A cysteine at the end of a helix, with a leucine on one side and a short serine-phenylalanine loop on the other, marks the site considered here on cobalt-precorrin-5A hydrolase from Cyanophyceae. The binder is a helical miniprotein of 72 residues. All structures are computed, and every outcome is an assessment of the predicted interface rather than a measurement.

Target sequence: MNQIYPQEISPSLWVGIGCQKGSSRLLIATAIEKVFQEHQLNENAIAGLATIDNKASEVGLIELCRLCSFPLKTFTADILSTVSVPNPAKFAEKTVGTPSVAEAAAILAVSHISPCLTSKQELEIKLLVPKQIFRLQGEPGAVTIAVACLTKLFSKNS

Starting binder: SELERRRRELKRRASRQRQQRSILLRMYKEAQLAGADPRIVEAIVQALLTVAGAIDSLEQQIREVEALIAAQ

Structure prediction before any mutation:
Amino acid sequence: MNQIYPQEISPSLWVGIGCQKGSSRLLIATAIEKVFQEHQLNENAIAGLATIDNKASEVGLIELCRLCSFPLKTFTADILSTVSVPNPAKFAEKTVGTPSVAEAAAILAVSHISPCLTSKQELEIKLLVPKQIFRLQGEPGAVTIAVACLTKLFSKNS
Amino acid sequence: SELERRRRELKRRASRQRQQRSILLRMYKEAQLAGADPRIVEAIVQALLTVAGAIDSLEQQIREVEALIAAQ
Repeated sequence: MNQIYPQEISPSLWVGIGCQKGSSRLLIATAIEKVFQEHQLNENAIAGLATIDNKASEVGLIELCRLCSFPLKTFTADILSTVSVPNPAKFAEKTVGTPSVAEAAAILAVSHISPCLTSKQELEIKLLVPKQIFRLQGEPGAVTIAVACLTKLFSKNS
Repeated sequence: SELERRRRELKRRASRQRQQRSILLRMYKEAQLAGADPRIVEAIVQALLTVAGAIDSLEQQIREVEALIAAQ
């Protein structure tokens, strides 16, 4: 018997990327894979990637987006600086004090990509994975990953 | 309805394509780390691009069907 309820894995996760100049698509792809594995997230739920506008020309990032059919959203440093990162008690605010490019880009991508569809529901932006730094052994440089999504406000009976 | 059935079918097909993409991405990463023949890496890249095109087409068809459903 085939349980045919919609397997509607609609892409919903926006991945914010911070990377150094010249970061390879292998490094970026591996970073995404490892962060998703560690947080028990499905890479097939990725809706797109987001970063700061001066990284829009990074070949490794552009090629990864093309290979995976990921939309790429970019934001200026000025717009990124306006973002307030959700501050649950577990975020190390005293360590950083300001949101990272990866976190701000992920949050903005969620807020700016589907405003008309999300305005039908009481939804909020959730920083599902705060900044994670990934390095690949034998390769200089690091990639910063953050993941944001929309969640429903079902617990508003108060 | 027939539109909602079509939407579900398209989403299933897109999900299968994304699963294939995951397999190919793993093959790509393993080939790159092993220093495989560039022709082998290129074949995997071409397969990834084919799957990416299929995903793009399916996602566009899903958007079209969803617009029709919303117009009802």

In the starting model, the binder's first helix runs past that cysteine, Cys68, and reaches from target Ser10 to target Arg25 and Leu26. Its second helix lies along target Arg66, Leu67 and Ser69. Each step makes one replacement in the parent, the best design up to that point.

The first step is Leu48Met, on the second helix, where the leucine rests against target Leu67. The predicted effect is favorable, and the variant becomes the parent. Methionine keeps the same partner, and its flexible, unbranched chain may fit that nonpolar surface more closely.

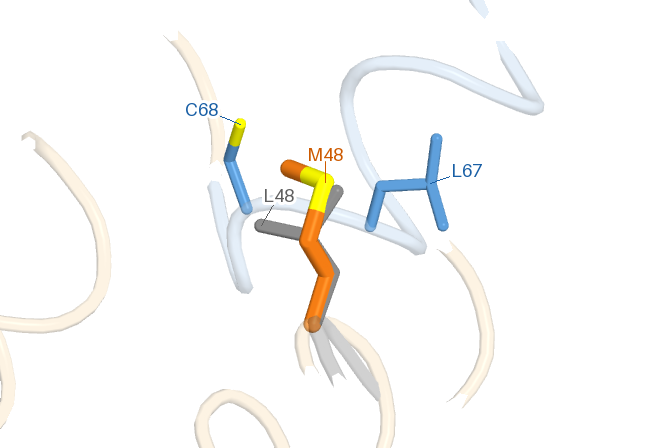
Leu48Met, with the old side chain in gray, the new one in orange and target Leu67 and Cys68 in blue. The close-ups each come from a single predicted structure, whose polar contacts are dashed; a bond that most other predictions lack is treated as absent in the text.

Val45Trp changes a nearby residue that grazes target Arg25 and Leu67. The modelled hold on the target is far weaker, and valine stays. No reliable binding pose emerges, perhaps because the indole ring needs more room than is available.

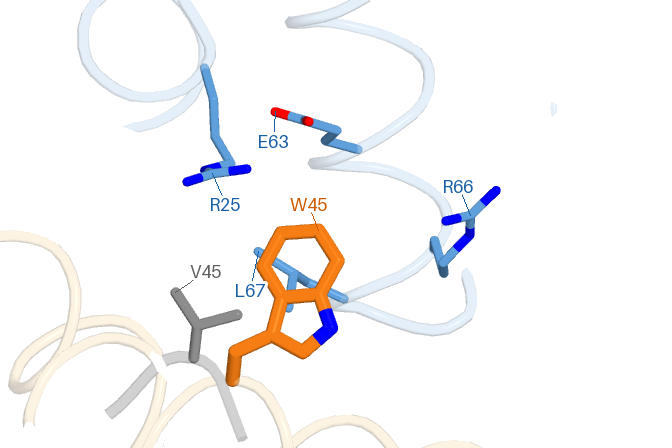
Val45Trp with target Arg25, Glu63, Arg66 and Leu67.

Ala52Phe enlarges a second-helix side chain that lies against target Ser69. It makes for a much worse binder in the prediction. The complex becomes uncertain, which suggests that the helix approaches this loop too closely to admit a ring.

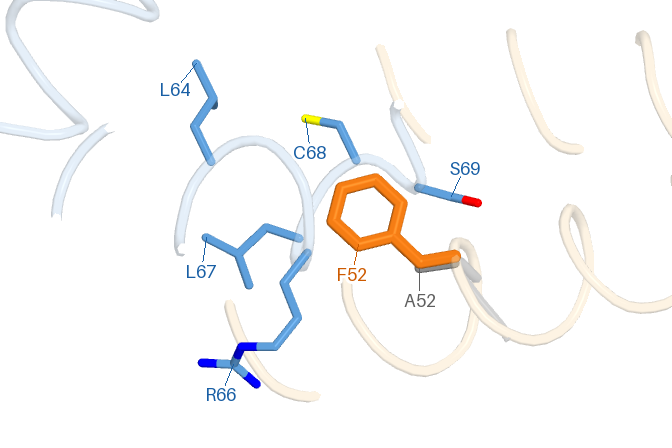
Ala52Phe laid onto the parent's pose, beside target Leu67, Cys68 and Ser69.

On the first helix, Tyr28Val replaces a tyrosine that leans on target Arg25 and hydrogen-bonds to it. The computed effect is strongly detrimental, leaving no dependable pose. Valine has neither the broad ring nor the hydroxyl, and either loss could matter.

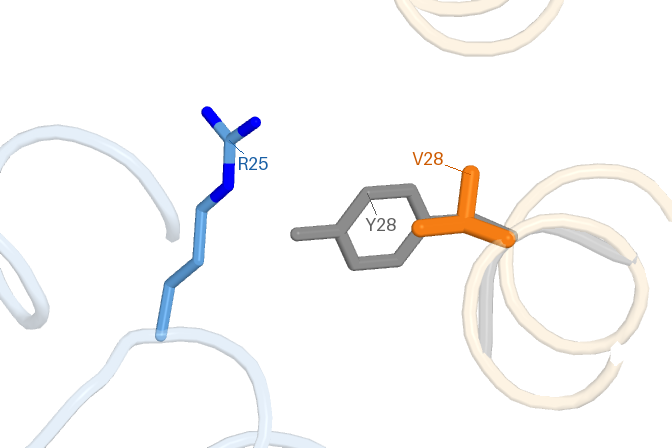
Tyr28Val laid onto the parent's pose, beside target Arg25.

Leu33Val shortens a first-helix residue in contact with target Leu26. Judged against the parent, it confers diminished predicted binding. Valine finds no lasting partner, so nonpolar character is apparently insufficient without reach.

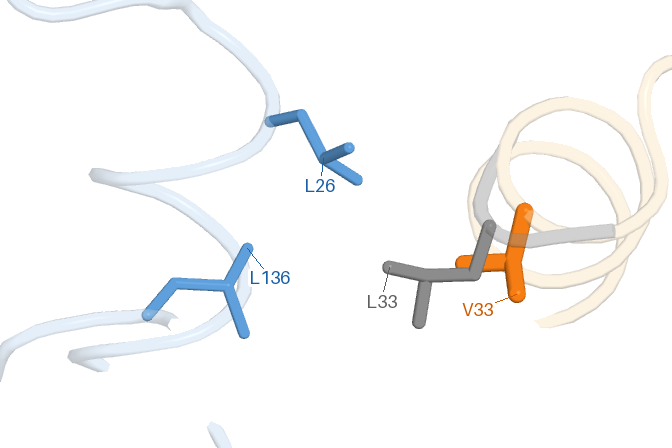
Leu33Val with target Leu26 and Leu136.

Arg12Asn alters a residue early in the first helix that only brushes target Glu8. The predicted effect is neutral, and the parent is retained. Asparagine makes no persistent contact, implying that the arginine contributes little.

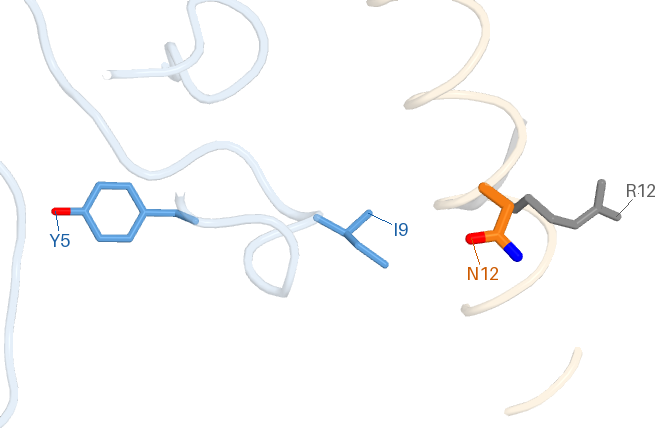
Arg12Asn with target Tyr5 and Ile9.

Arg21Lys falls in the middle of the first helix, where arginine hydrogen-bonds to the backbone of target Cys68 and lies against Cys68 and Phe70. The variant's modelled hold is far weaker, and it cannot be placed with confidence. Since lysine preserves the charge, the longer reach and flat, hydrogen-bonding guanidinium group of arginine are the likely difference.

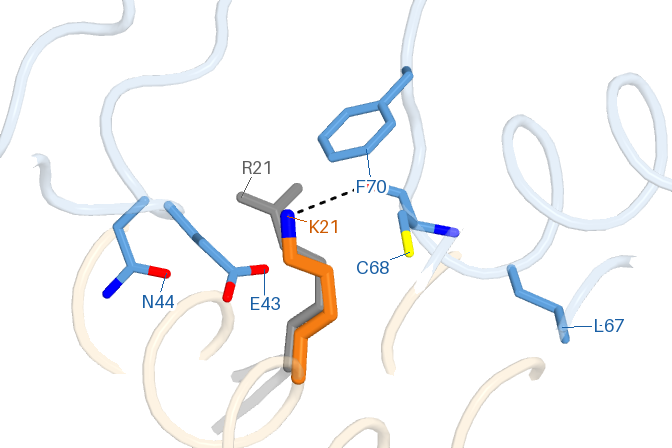
Arg21Lys with target Asn44, Cys68 and Phe70.

Ser22Gly removes the adjacent side chain, which hydrogen-bonds to target Asn44 in the starting model but only skims it in the parent. This makes for a better predicted binder and is carried forward. Glycine has no steady contact with the target, so the contacts do not explain the gain.

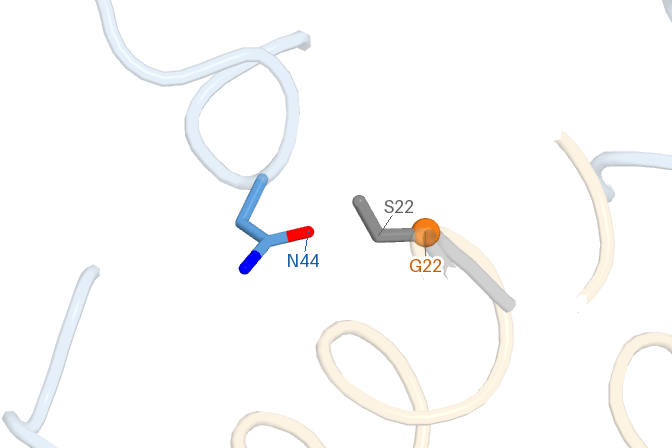
Ser22Gly with target Asn44.

Arg21Tyr returns to the arginine that engages target Cys68 and Phe70. Its computed effect is severely detrimental, with no trustworthy pose. A rigid phenol probably cannot follow the arginine's path to the target backbone.

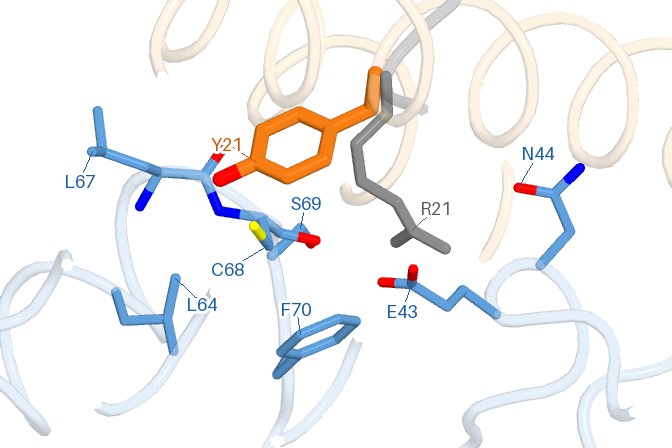
Arg21Tyr laid onto the parent's pose, near target Asn44, Cys68, Ser69 and Phe70.

Gln32Glu puts a charge on a first-helix residue that sits against target Leu26. It confers improved predicted binding and gives the next parent. Glutamate, nearly identical in shape, preserves the contact. Attraction to nearby target Arg25 may help, although no salt bridge is seen.

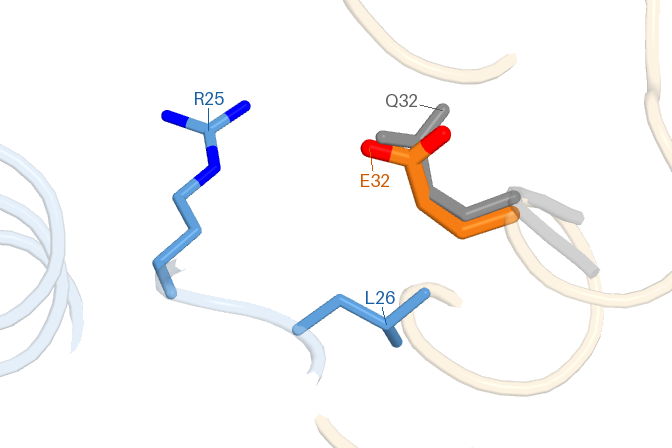
Gln32Glu with target Arg25 and Leu26.

Glu32Asp takes one methylene from that same partner of target Leu26. The predicted effect is highly unfavorable, and glutamate remains. Aspartate scarcely reaches the leucine, suggesting that the charge is useful only on a chain long enough to pack.

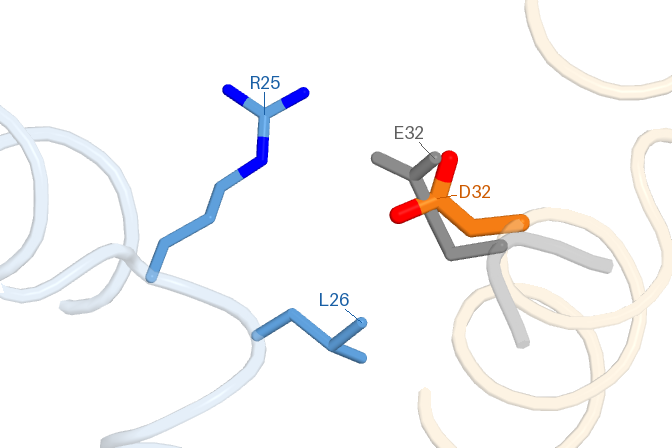
Glu32Asp with target Arg25 and Leu26.

Met48Phe places a ring where methionine meets target Leu67. The modelled hold is much weaker, and the binder's position becomes doubtful. With leucine and methionine both accommodated, the likely problem is the width and rigidity of phenylalanine.

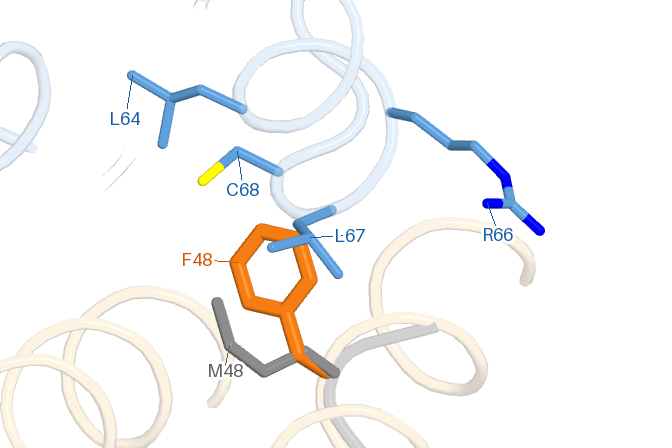
Met48Phe laid onto the parent's pose, near target Leu64, Arg66, Leu67 and Cys68.

Lys29Trp replaces a first-helix lysine that lies across target Leu26, Ala29 and Glu33 and forms a salt bridge with the last. It makes for a far worse predicted binder. No convincing complex results, possibly because the indole is too bulky to sit against the target helix.

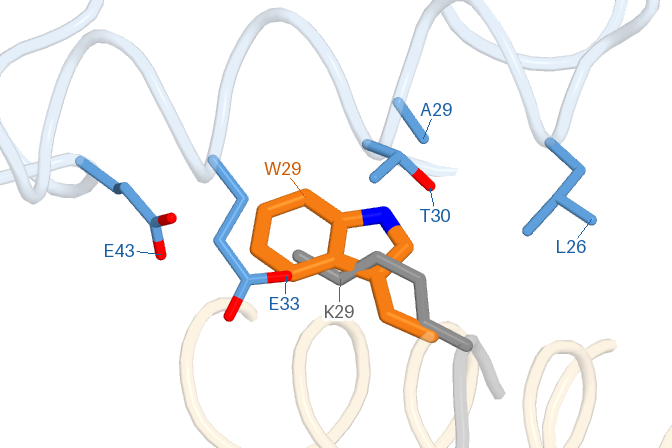
Lys29Trp with target Leu26, Ala29, Thr30 and Glu33.

Lys11Arg exchanges basic residues at a first-helix position that, in the parent, lightly touches target Ser10. The computed effect is neutral, so lysine stays. Arginine grazes target Ile9 as well as Ser10, apparently too faintly to matter.

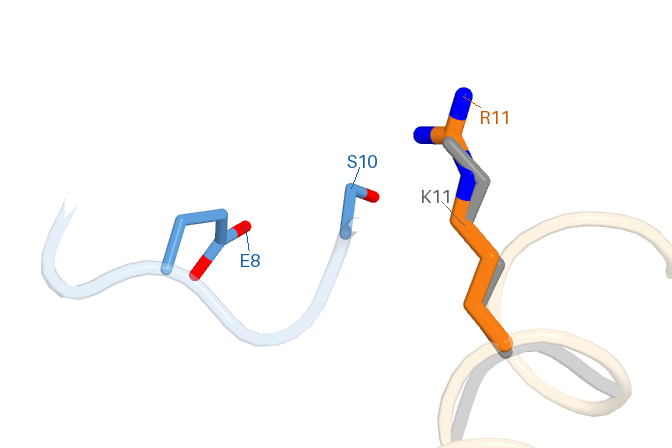
Lys11Arg with target Glu8 and Ser10.

Gln19Glu changes a first-helix residue in marginal contact with target Gln7 and Asn44. It confers essentially no change in predicted binding and is not kept. Glutamate brushes the same pair and target Pro6, and its charge probably remains mostly in water.

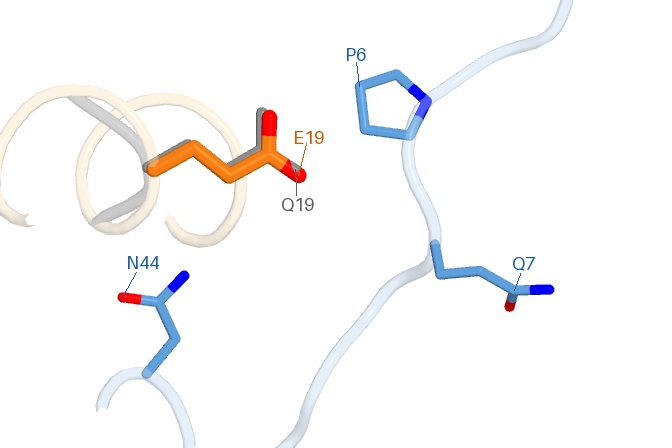
Gln19Glu with target Pro6, Gln7 and Asn44.

Lys29Gln substitutes an amide for the lysine that spans target Leu26 and Ala29 and pairs with Glu33. The predicted effect is strongly unfavorable. Glutamine contacts target Ala29 and Glu33 and hydrogen-bonds to the Ala29 backbone, while binder Leu33 picks up target Leu136. The salt bridge and this position's Leu26 contact are lost, and a partly buried polar amide may offer too little in return.

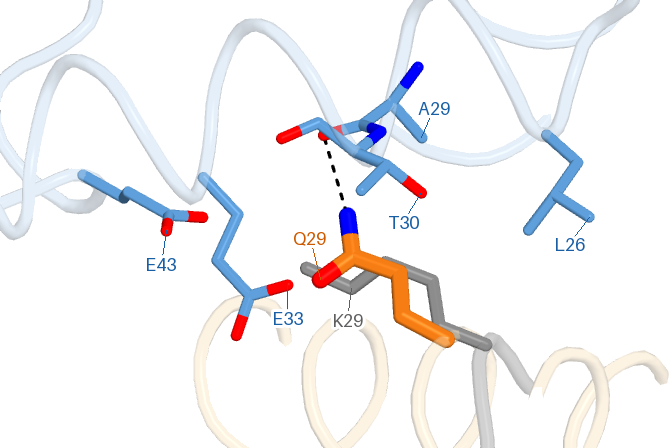
Lys29Gln with target Leu26, Ala29, Thr30 and Glu33.

Gln19Ala trims the glutamine that skims target Gln7 and Asn44. The modelled hold is about unchanged, and the parent stands. Alanine retains only a faint contact with Asn44, consistent with a position that asks little of its side chain.

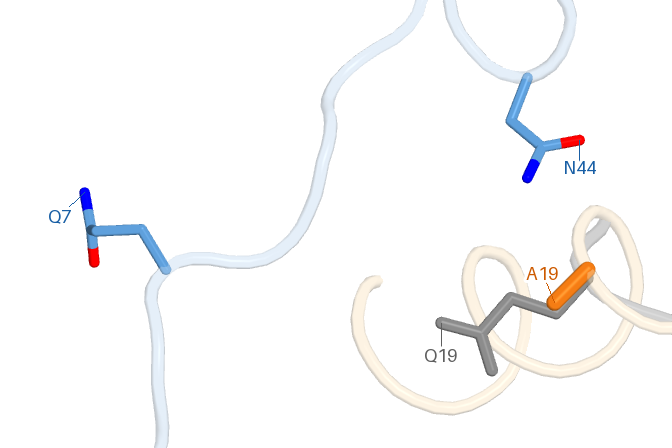
Gln19Ala with target Gln7 and Asn44.

Lys29Ile sets a branched hydrocarbon in place of the lysine that meets target Leu26, Ala29 and Glu33. It makes for a better predicted binder, which becomes the parent. Isoleucine nestles against target Ala29, Thr30 and Glu33. Elsewhere, binder Arg26 gains a salt bridge to target Glu43, and binder Leu33 meets target Leu136. Compact nonpolar packing and the new ion pair plausibly outweigh the lost salt bridge. The Leu136 contact cannot be sufficient, since it also appears with glutamine.

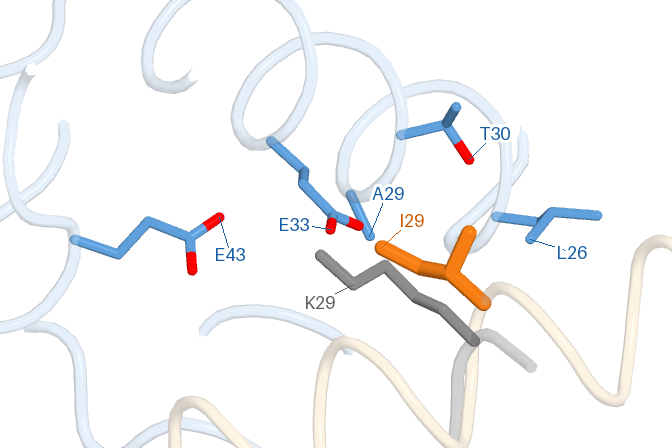
Lys29Ile with target Ala29, Thr30, Glu33 and Glu43.

Glu4Lys reverses a charge near the binder's amino terminus, where glutamate has no regular target partner. The computed effect is neutral, and glutamate is retained. Lysine finds no partner either, as expected outside the interface.

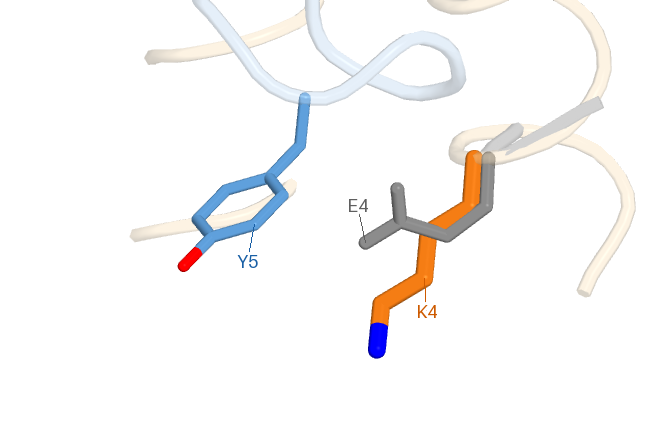
Glu4Lys with target Tyr5.

The best design of the series is Ser22Gly/Lys29Ile/Gln32Glu/Leu48Met. It is predicted to bind far better than the starting design, and its interface is modelled with confidence.

Final binder: SELERRRRELKRRASRQRQQRGILLRMYIEAELAGADPRIVEAIVQAMLTVAGAIDSLEQQIREVEALIAAQ

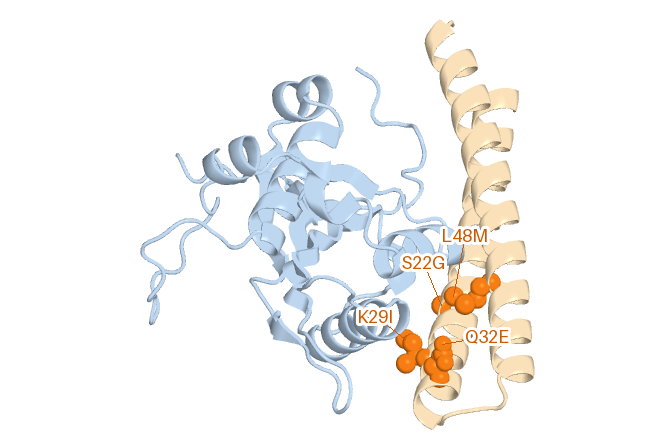
The final complex, with the target in pale blue, the binder in pale orange and the side chains that differ from the start as orange spheres.

Against this target, the predictions favor a first helix anchored by Arg21, which engages the target's Cys68 backbone and Phe70, and by Tyr28, which engages target Arg25. Further along, they favor compact, nonpolar isoleucine at position 29 against target Ala29, Thr30 and Glu33, glutamate at 32 to reach target Leu26, and the length of leucine at 33. Glycine is preferred to serine at 22, for no evident reason. On the second helix, they favor flexible methionine at 48 against target Leu67 and small side chains at 45 and 52. Binder Arg18, Leu25, Arg26, Leu49, Ile55 and Asp56 also line the modelled interface but are untested, while positions 4, 11, 12 and 19 tolerate the replacements tried.

The predictions disfavor aromatic rings at binder positions 21, 29, 45, 48 and 52, shorter side chains at 28, 32 and 33, and glutamine at 29. They also disfavor lysine at 21 and aspartate at 32, where keeping the charge does not appear to make up for a change in shape and reach.